Engineer: The target is virulence protein E from Bacteroidales.

Target sequence: MTTETNKGPAFSLFNAPITNKYPLAEVYLKDIFDYITSDQATDATETLRAIADRTMARAYKSTHFSYVTFSGIFRSRADRELIRHSGLICIDFDHLPCPETTRTILLEDIYFETQLLFTSPSGDGLKWIIPIDITTASHADYFRAISNYVRQTYGIEADKSGKDISRACFLPHDSNAYLNPKYL

Starting minibinder: MEIERLILENEDYKVLYIKKGNRILFLFVDNDGEVSSKTRPYSEDDSIEELAEEFAEEFLEKRR

Co-folded model of the target and the binder:
Amino acid sequence: MTTETNKGPAFSLFNAPITNKYPLAEVYLKDIFDYITSDQATDATETLRAIADRTMARAYKSTHFSYVTFSGIFRSRADRELIRHSGLICIDFDHLPCPETTRTILLEDIYFETQLLFTSPSGDGLKWIIPIDITTASHADYFRAISNYVRQTYGIEADKSGKDISRACFLPHDSNAYLNPKYL
Amino acid sequence: MEIERLILENEDYKVLYIKKGNRILFLFVDNDGEVSSKTRPYSEDDSIEELAEEFAEEFLEKRR
Repeated sequence: MTTETNKGPAFSLFNAPITNKYPLAEVYLKDIFDYITSDQATDATETLRAIADRTMARAYKSTHFSYVTFSGIFRSRADRELIRHSGLICIDFDHLPCPETTRTILLEDIYFETQLLFTSPSGDGLKWIIPIDITTASHADYFRAISNYVRQTYGIEADKSGKDISRACFLPHDSNAYLNPKYL
Repeated sequence: MEIERLILENEDYKVLYIKKGNRILFLFVDNDGEVSSKTRPYSEDDSIEELAEEFAEEFLEKRR
């Protein structure tokens, strides 16, 4: 049994609030999957989804949700502070008309093997974590290329915020999150 | 883990590819951030480099 080879790359975890720009720990995809599927973020997620005003909802999210930088390990949350890229990119999809259909489409994509997929804190979006090789192109180039691929292939628009290498990804509760079996 | 591979690179653009079974995906990225993708059938008899060059030329020609 080769349990160590199944951990995947490490990346930085941060405690809430978003202004807390120094990482708490280095974590792996299974750690995030376990967190997201546990009850740890249930109360915050339910509270967020009950907030009708988008400005207030965004403020609540930025103050009450822990977050990660899937892109890698950072000294602090800023593009220039990347210590080691994980080989992962998070593609965000917001305000989807049918998130379950999009979930199926993304999970079934043959070229980009899903590593982690979960419903966004707001409840109407998805976060799609897939591998990239930054030795062949930059993170930003991959973001643009992959965003274009999903638009051309599936008619789905990715959120442009994902191009930033230090983009914070907030961690909600999602009992239906997907983790690639190689990490179980 | 499936990893993109660099197949063409020059001062103006890059082409990357991902092979999966009998299909291949090409990704084009230029220095200005213009992007395109193309998926097609692929067999062991095909030259990935020639296919990538055809794709790059096709995309560059459309921009003229």

Analyst: Every structure and effect discussed here is predicted, and none rests on measurement.

Engineer: The first binder mutant combines Glu4Leu, Leu6Gln and Gly33Glu. Loop residue Glu4 rests against target Tyr142, Leu6 in strand 1 meets target Thr136, and Gly33 in strand 4 grazes target Arg144. Is the binder predicted to become less sticky?

Analyst: Yes, less sticky in the prediction, so the starting design remains the parent sequence. Leu4 reaches target Phe112 and Ile146, and Gln6 hydrogen-bonds to target Thr136, but binder Ile18, Val35 and Ser37 each lose a contact. Those losses may outweigh the gains.

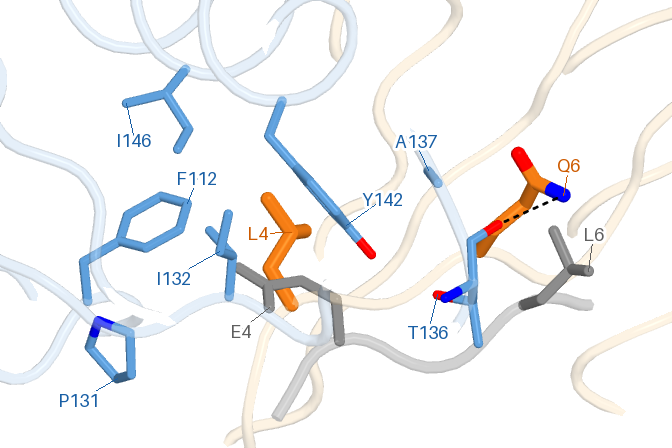
Glu4Leu and Leu6Gln, with old side chains gray, new ones orange, and target residues including Phe112, Thr136 and Tyr142 blue. Only one of the repeated predictions is pictured each time, with dashes for its possible hydrogen bonds; the description keeps to bonds found in a majority of the models.

Engineer: In binder strand 4, Ser37 touches target Tyr149 and hydrogen-bonds to target Gln152, while Thr39 hydrogen-bonds to target Tyr111. Would Ser37Phe with Thr39Asp help or hurt?

Analyst: The pair is predicted to help, and both join the parent sequence. Phe37 gives up the hydrogen bonds and lies against target Tyr149 and Gln152. Asp39 keeps the bond to target Tyr111, which gains another from the backbone of binder Ile24. An aromatic ring may cover this patch better than serine, though neither substitution is tested alone.

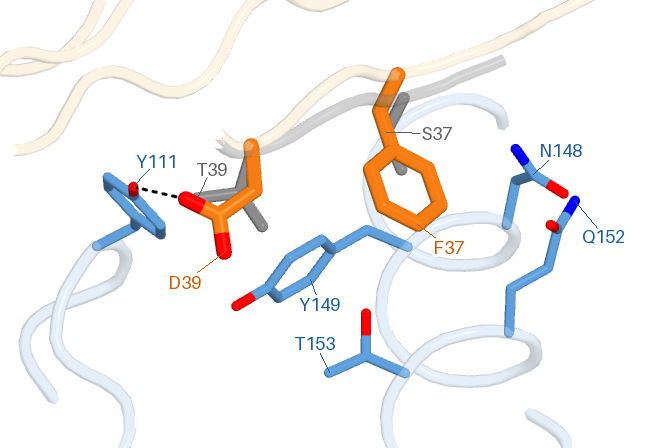
Ser37Phe and Thr39Asp beside target Tyr111, Tyr149 and Gln152.

Engineer: Next come Glu4Trp, Leu6Ile and Ile18Ala. Glu4 and Leu6 meet target Tyr142 and Thr136 respectively, and Ile18 in strand 2 sits against target Tyr111 and Phe112. Does this mutant retain less predicted affinity than the parent sequence?

Analyst: Yes, it is predicted to retain far less, and it is dropped. Trp4 adds target Phe112 and Ile6 keeps target Thr136, but Ala18 only brushes target Tyr111. Stripping hydrophobic cover from two aromatic rings is a plausible cause.

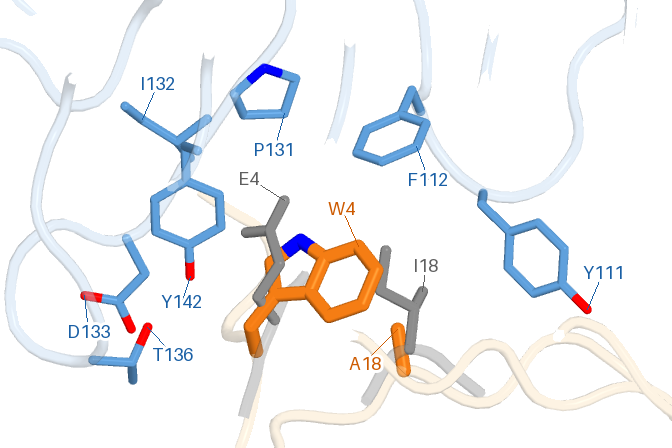
Glu4Trp and Ile18Ala with target Tyr111, Phe112 and Tyr142.

Engineer: Binder Ile18 covers that aromatic pair, and Val35 in strand 4 touches Arg144, Ala145 and Asn148 on a target helix. Is binding preserved, improved or reduced following Ile18Leu and Val35Arg?

Analyst: Predicted binding is greatly reduced, so neither is kept. The binder cannot be placed reliably, leaving its contacts unknown. A long, positive side chain beside target Arg144 could cause crowding and repulsion, although leucine's different shape may also matter.

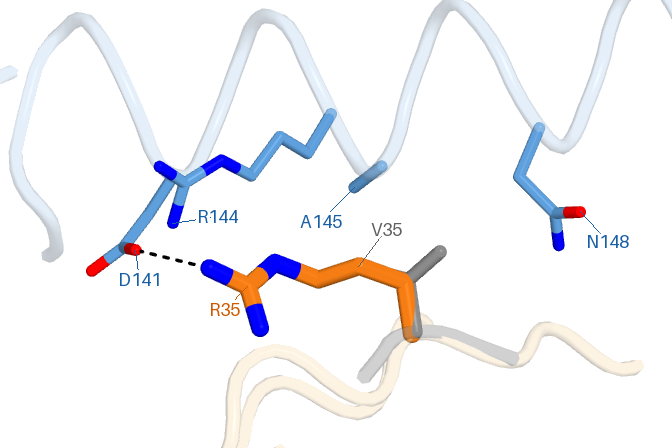
Val35Arg near target Arg144, Ala145 and Asn148.

Engineer: Binder Gly33 skims target Arg144, and Phe37 lies on target Tyr149 and Gln152. What is the expected effect of Gly33Ala with Phe37Ile?

Analyst: They are expected to diminish binding sharply, and the parent sequence stands. Ala33 makes only glancing contact. Ile37 keeps both partners and adds target Ala145 and Asn148, yet binder Leu6, Leu16 and Val35 lose contacts. A branched side chain may seat the sheet less well than a flat ring.

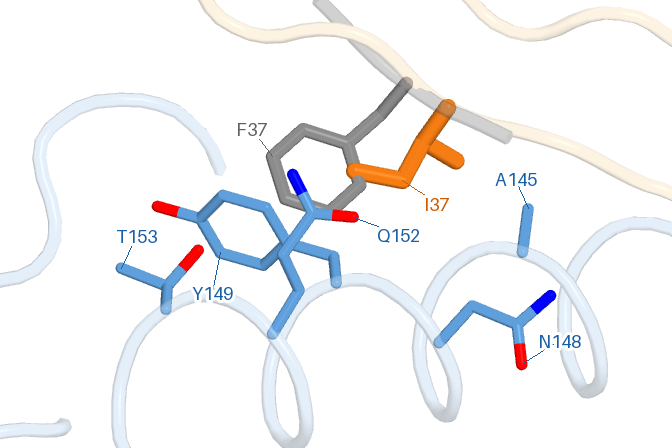
Phe37Ile against target Ala145, Asn148, Tyr149 and Gln152.

Engineer: In binder strand 3, the Ile24 backbone hydrogen-bonds to target Tyr111, and Val29 touches target Asp141. With Ile24Trp and Val29Glu, does the modelled binder become less sticky?

Analyst: Yes, it is predicted to be much less sticky, and both are discarded. No dependable bound arrangement emerges. Repulsion between Glu29 and target Asp141 is a reasonable guess, but the bulky tryptophan could contribute.

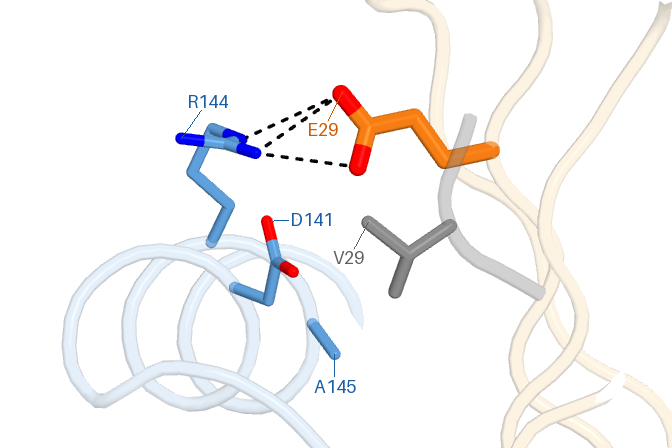
Val29Glu near target Asp141, Arg144 and Ala145.

Engineer: Binder Glu2, in the opening loop, has no lasting contact. Val29 meets target Asp141, and Val35 meets target Arg144, Ala145 and Asn148. Would Glu2Leu, Val29Ile and Val35Ile help or hurt?

Analyst: They are predicted to hurt considerably, so none carries forward. Leu2 grazes target Glu113, both isoleucines keep the valines' partners, and Ile35 adds a backbone hydrogen bond to target Asn148. These contacts do not explain the drop.

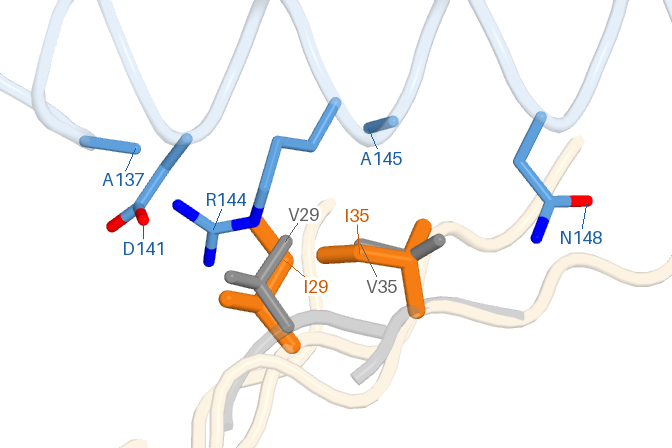
Val35Ile and Val29Ile facing target Asp141, Arg144, Ala145 and Asn148.

Engineer: Binder Leu6 leans on target Thr136, while Gly33 hardly reaches target Arg144. Does a mutant with Leu6Thr and Gly33Ala retain less computed affinity than the parent sequence?

Analyst: Yes, its computed affinity is lower, and it is set aside. Ala33 now rests on target Arg144 and binder Met1 on target Glu113, but Thr6 nearly loses target Thr136. Position 6 may need leucine's shape, or position 33 may need glycine's flexibility.

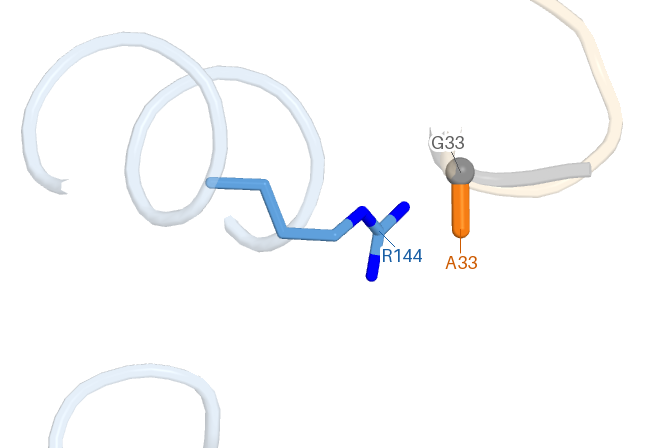
Gly33Ala beside target Arg144.

Engineer: Binder Leu27 in strand 3 covers target Ala145, and Arg40 in strand 4 brushes target Tyr111. Do Leu27Glu and Arg40Gln preserve, improve or reduce binding?

Analyst: They strongly reduce predicted binding and are not kept. The binder shifts, Glu27 hydrogen-bonds to target Tyr142, and Gln40 has no stable partner. Binder Glu34 gains a salt bridge to target Arg144, while binder Glu4, Leu6 and Lys14 lose contacts. Burying a charge over nonpolar target Ala145 is probably costly.

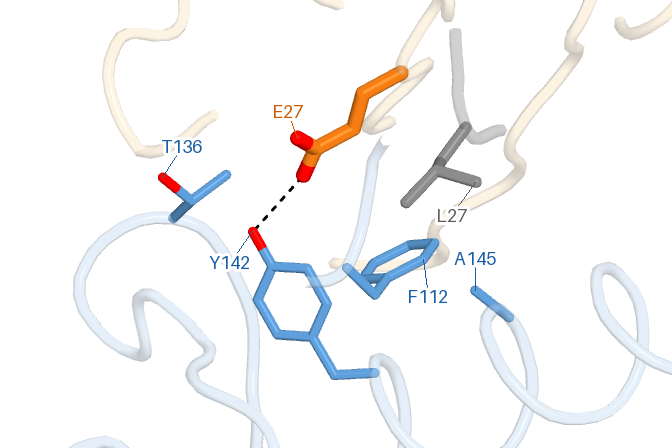
Leu27Glu with target Tyr142 and Ala145.

Engineer: Binder Glu4 touches target Tyr142, whereas Phe28 in strand 3 and Glu58 in the helix make no regular contact. What effect is expected from Glu4Ile, Phe28Trp and Glu58Lys?

Analyst: They are expected to enhance binding, and all three enter the parent sequence. Ile4 nestles among target Phe112, Ile132, Tyr142 and Ile146, and its backbone hydrogen-bonds to that tyrosine and to the backbone of target Asp133. Binder Arg5 gains a salt bridge to the same aspartate. Trp28 and Lys58 stay off the interface, so filling the hydrophobic pocket is the likeliest reason, though Ile4 is not isolated. Leu4 makes similar contacts in the first mutant, where its shape or the accompanying substitutions may cancel the benefit.

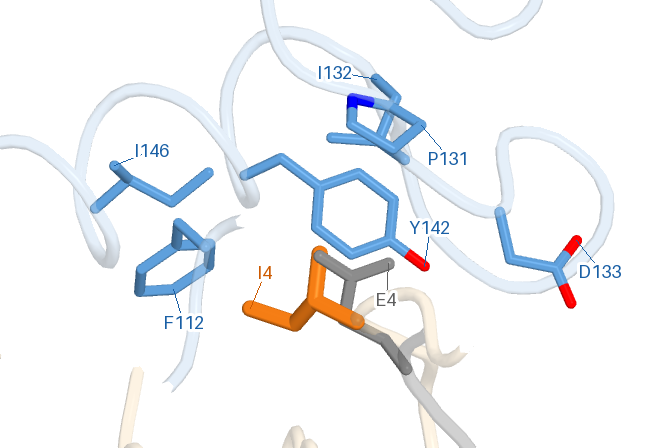
Glu4Ile among target Phe112, Ile132, Asp133, Tyr142 and Ile146.

Engineer: Binder Met1 now touches target Pro131 and Lys182, Leu16 in strand 2 meets target Tyr142, and loop residue Asp46 has no consistent partner. Do Met1Arg, Leu16Val and Asp46Glu make the modelled binder less sticky?

Analyst: Yes, predicted stickiness falls, so the parent sequence is unchanged. Neither Arg1 nor Glu46 engages the target, Val16 scarcely reaches target Tyr142, and binder Ile3 and Ile4 lose contacts. Either losing methionine or shortening leucine could loosen this end of the interface.

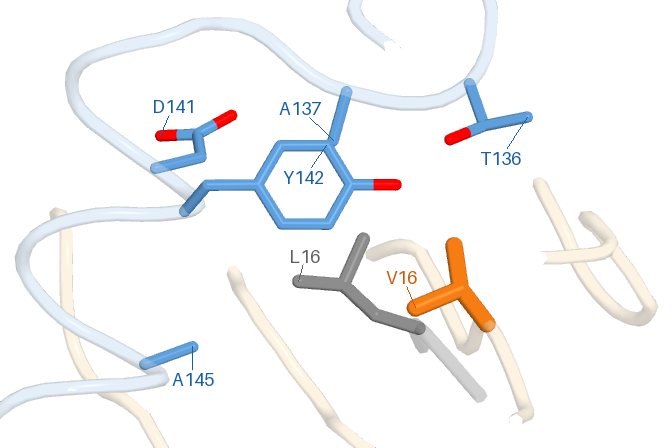
Leu16Val near target Thr136 and Tyr142.

Engineer: Binder Glu9 in strand 1 and Asp45 in a loop have no persistent target contacts. Would Glu9Asp with Asp45Ser help or hurt?

Analyst: It hurts predicted binding badly, and both are dropped. Neither new residue engages the target, yet the binder shifts, and its Met1 and Ile3 leave target Pro131. The contacts offer no clear cause for that movement.

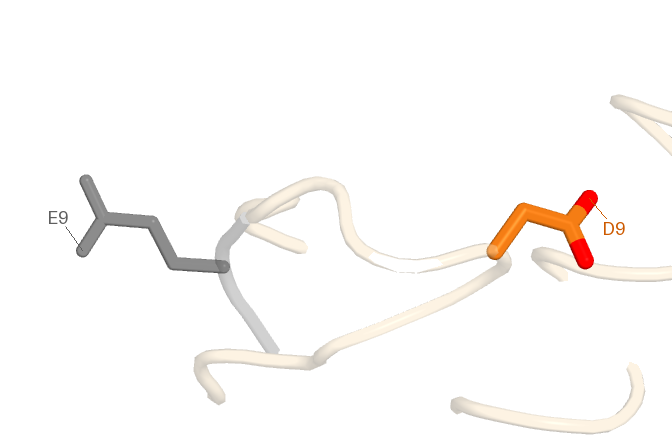
Glu9Asp, with the old binder overlaid on the new pose and no target residue near enough to draw.

Engineer: Now Leu16Val comes with Arg63Leu and Arg64Gln. Leu16 rests on target Tyr142, while both arginines, at the binder's C-terminal end, lack stable contacts. Is less affinity predicted than for the parent sequence?

Analyst: Yes, less is predicted, and the mutant is rejected. Leu63 and Gln64 remain unengaged, Val16 again only skims target Thr136 and Tyr142, and binder Ile4 loses its hydrogen bond to that tyrosine. Two setbacks sharing Leu16Val suggest that valine is too short here.

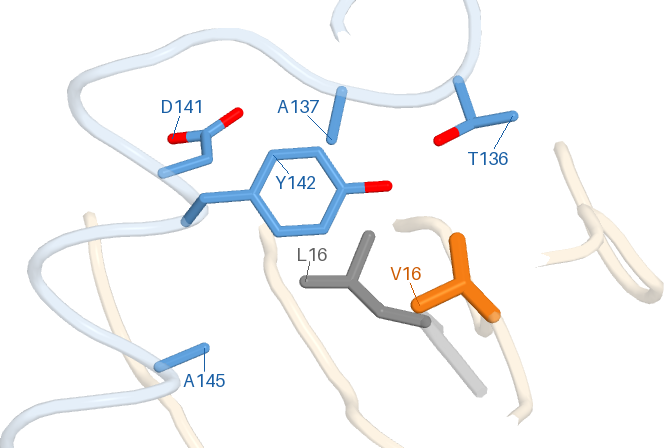
Leu16Val with target Thr136, Asp141 and Tyr142.

Engineer: Neither Asn22 in a binder loop nor Arg63 in the binder helix holds a target contact. Is binding preserved, improved or reduced following Asn22Asp and Arg63Leu?

Analyst: Predicted binding is roughly preserved, and the parent sequence stays. Both new residues remain off the interface, which probably explains the tolerance and makes Arg63Leu a less likely cause of the previous loss.

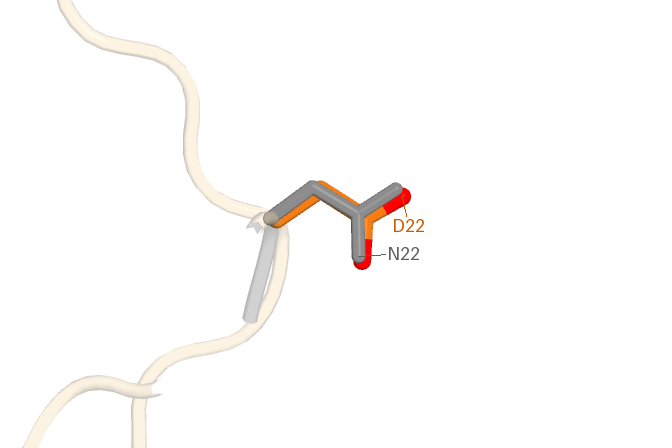
Asn22Asp, with no target residue close enough to show.

Engineer: Binder Ser36 in strand 4 grazes target Asn148, and Glu49 in the helix has no regular target partner. What is the expected effect of Ser36Asp with Glu49Lys?

Analyst: Essentially no effect is expected, and neither is adopted. Asp36 lightly touches target Asn148 and Gln152, and Lys49 stays clear, so both positions seem peripheral.

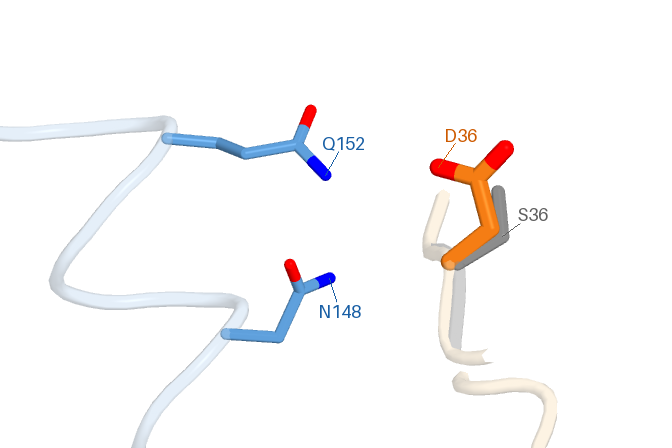
Ser36Asp beside target Asn148 and Gln152.

Engineer: Which design is best overall?

Analyst: The one carrying Glu4Ile, Phe28Trp, Ser37Phe, Thr39Asp and Glu58Lys. It is predicted to bind far better than the starting design, with a confidently modelled interface.

Final sequence: MEIIRLILENEDYKVLYIKKGNRILFLWVDNDGEVSFKDRPYSEDDSIEELAEEFAEKFLEKRR

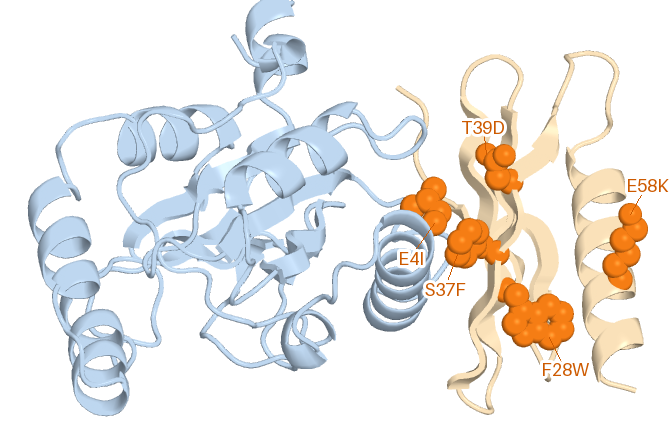
The final complex, with the target pale blue, the binder pale orange, and side chains that differ from the start as orange spheres.

Engineer: What does this target want from a binder?

Analyst: The predictions favor a closely fitted hydrophobic sheet face. That means Ile4 in the pocket formed by target Phe112, Ile132, Tyr142 and Ile146, Leu16 reaching target Tyr142, Ile18 and Leu25 covering target Tyr111 and Phe112, Leu27 over target Ala145, and aromatic Phe37 against target Tyr149. Polar contacts surround these, with binder Arg5 and Lys14 pairing with target Asp133 and Asp141, and binder Asp39 hydrogen-bonding to target Tyr111.

They also favor keeping binder Leu6, Gly33 and the compact valines at 29 and 35. They disfavor shortening binder residues 16 or 18 and placing charges at 27, 29 or 35, although each preference is inferred from combined substitutions. Extra contacts alone do not ensure better predicted binding, and substitutions away from the interface can still unsettle it.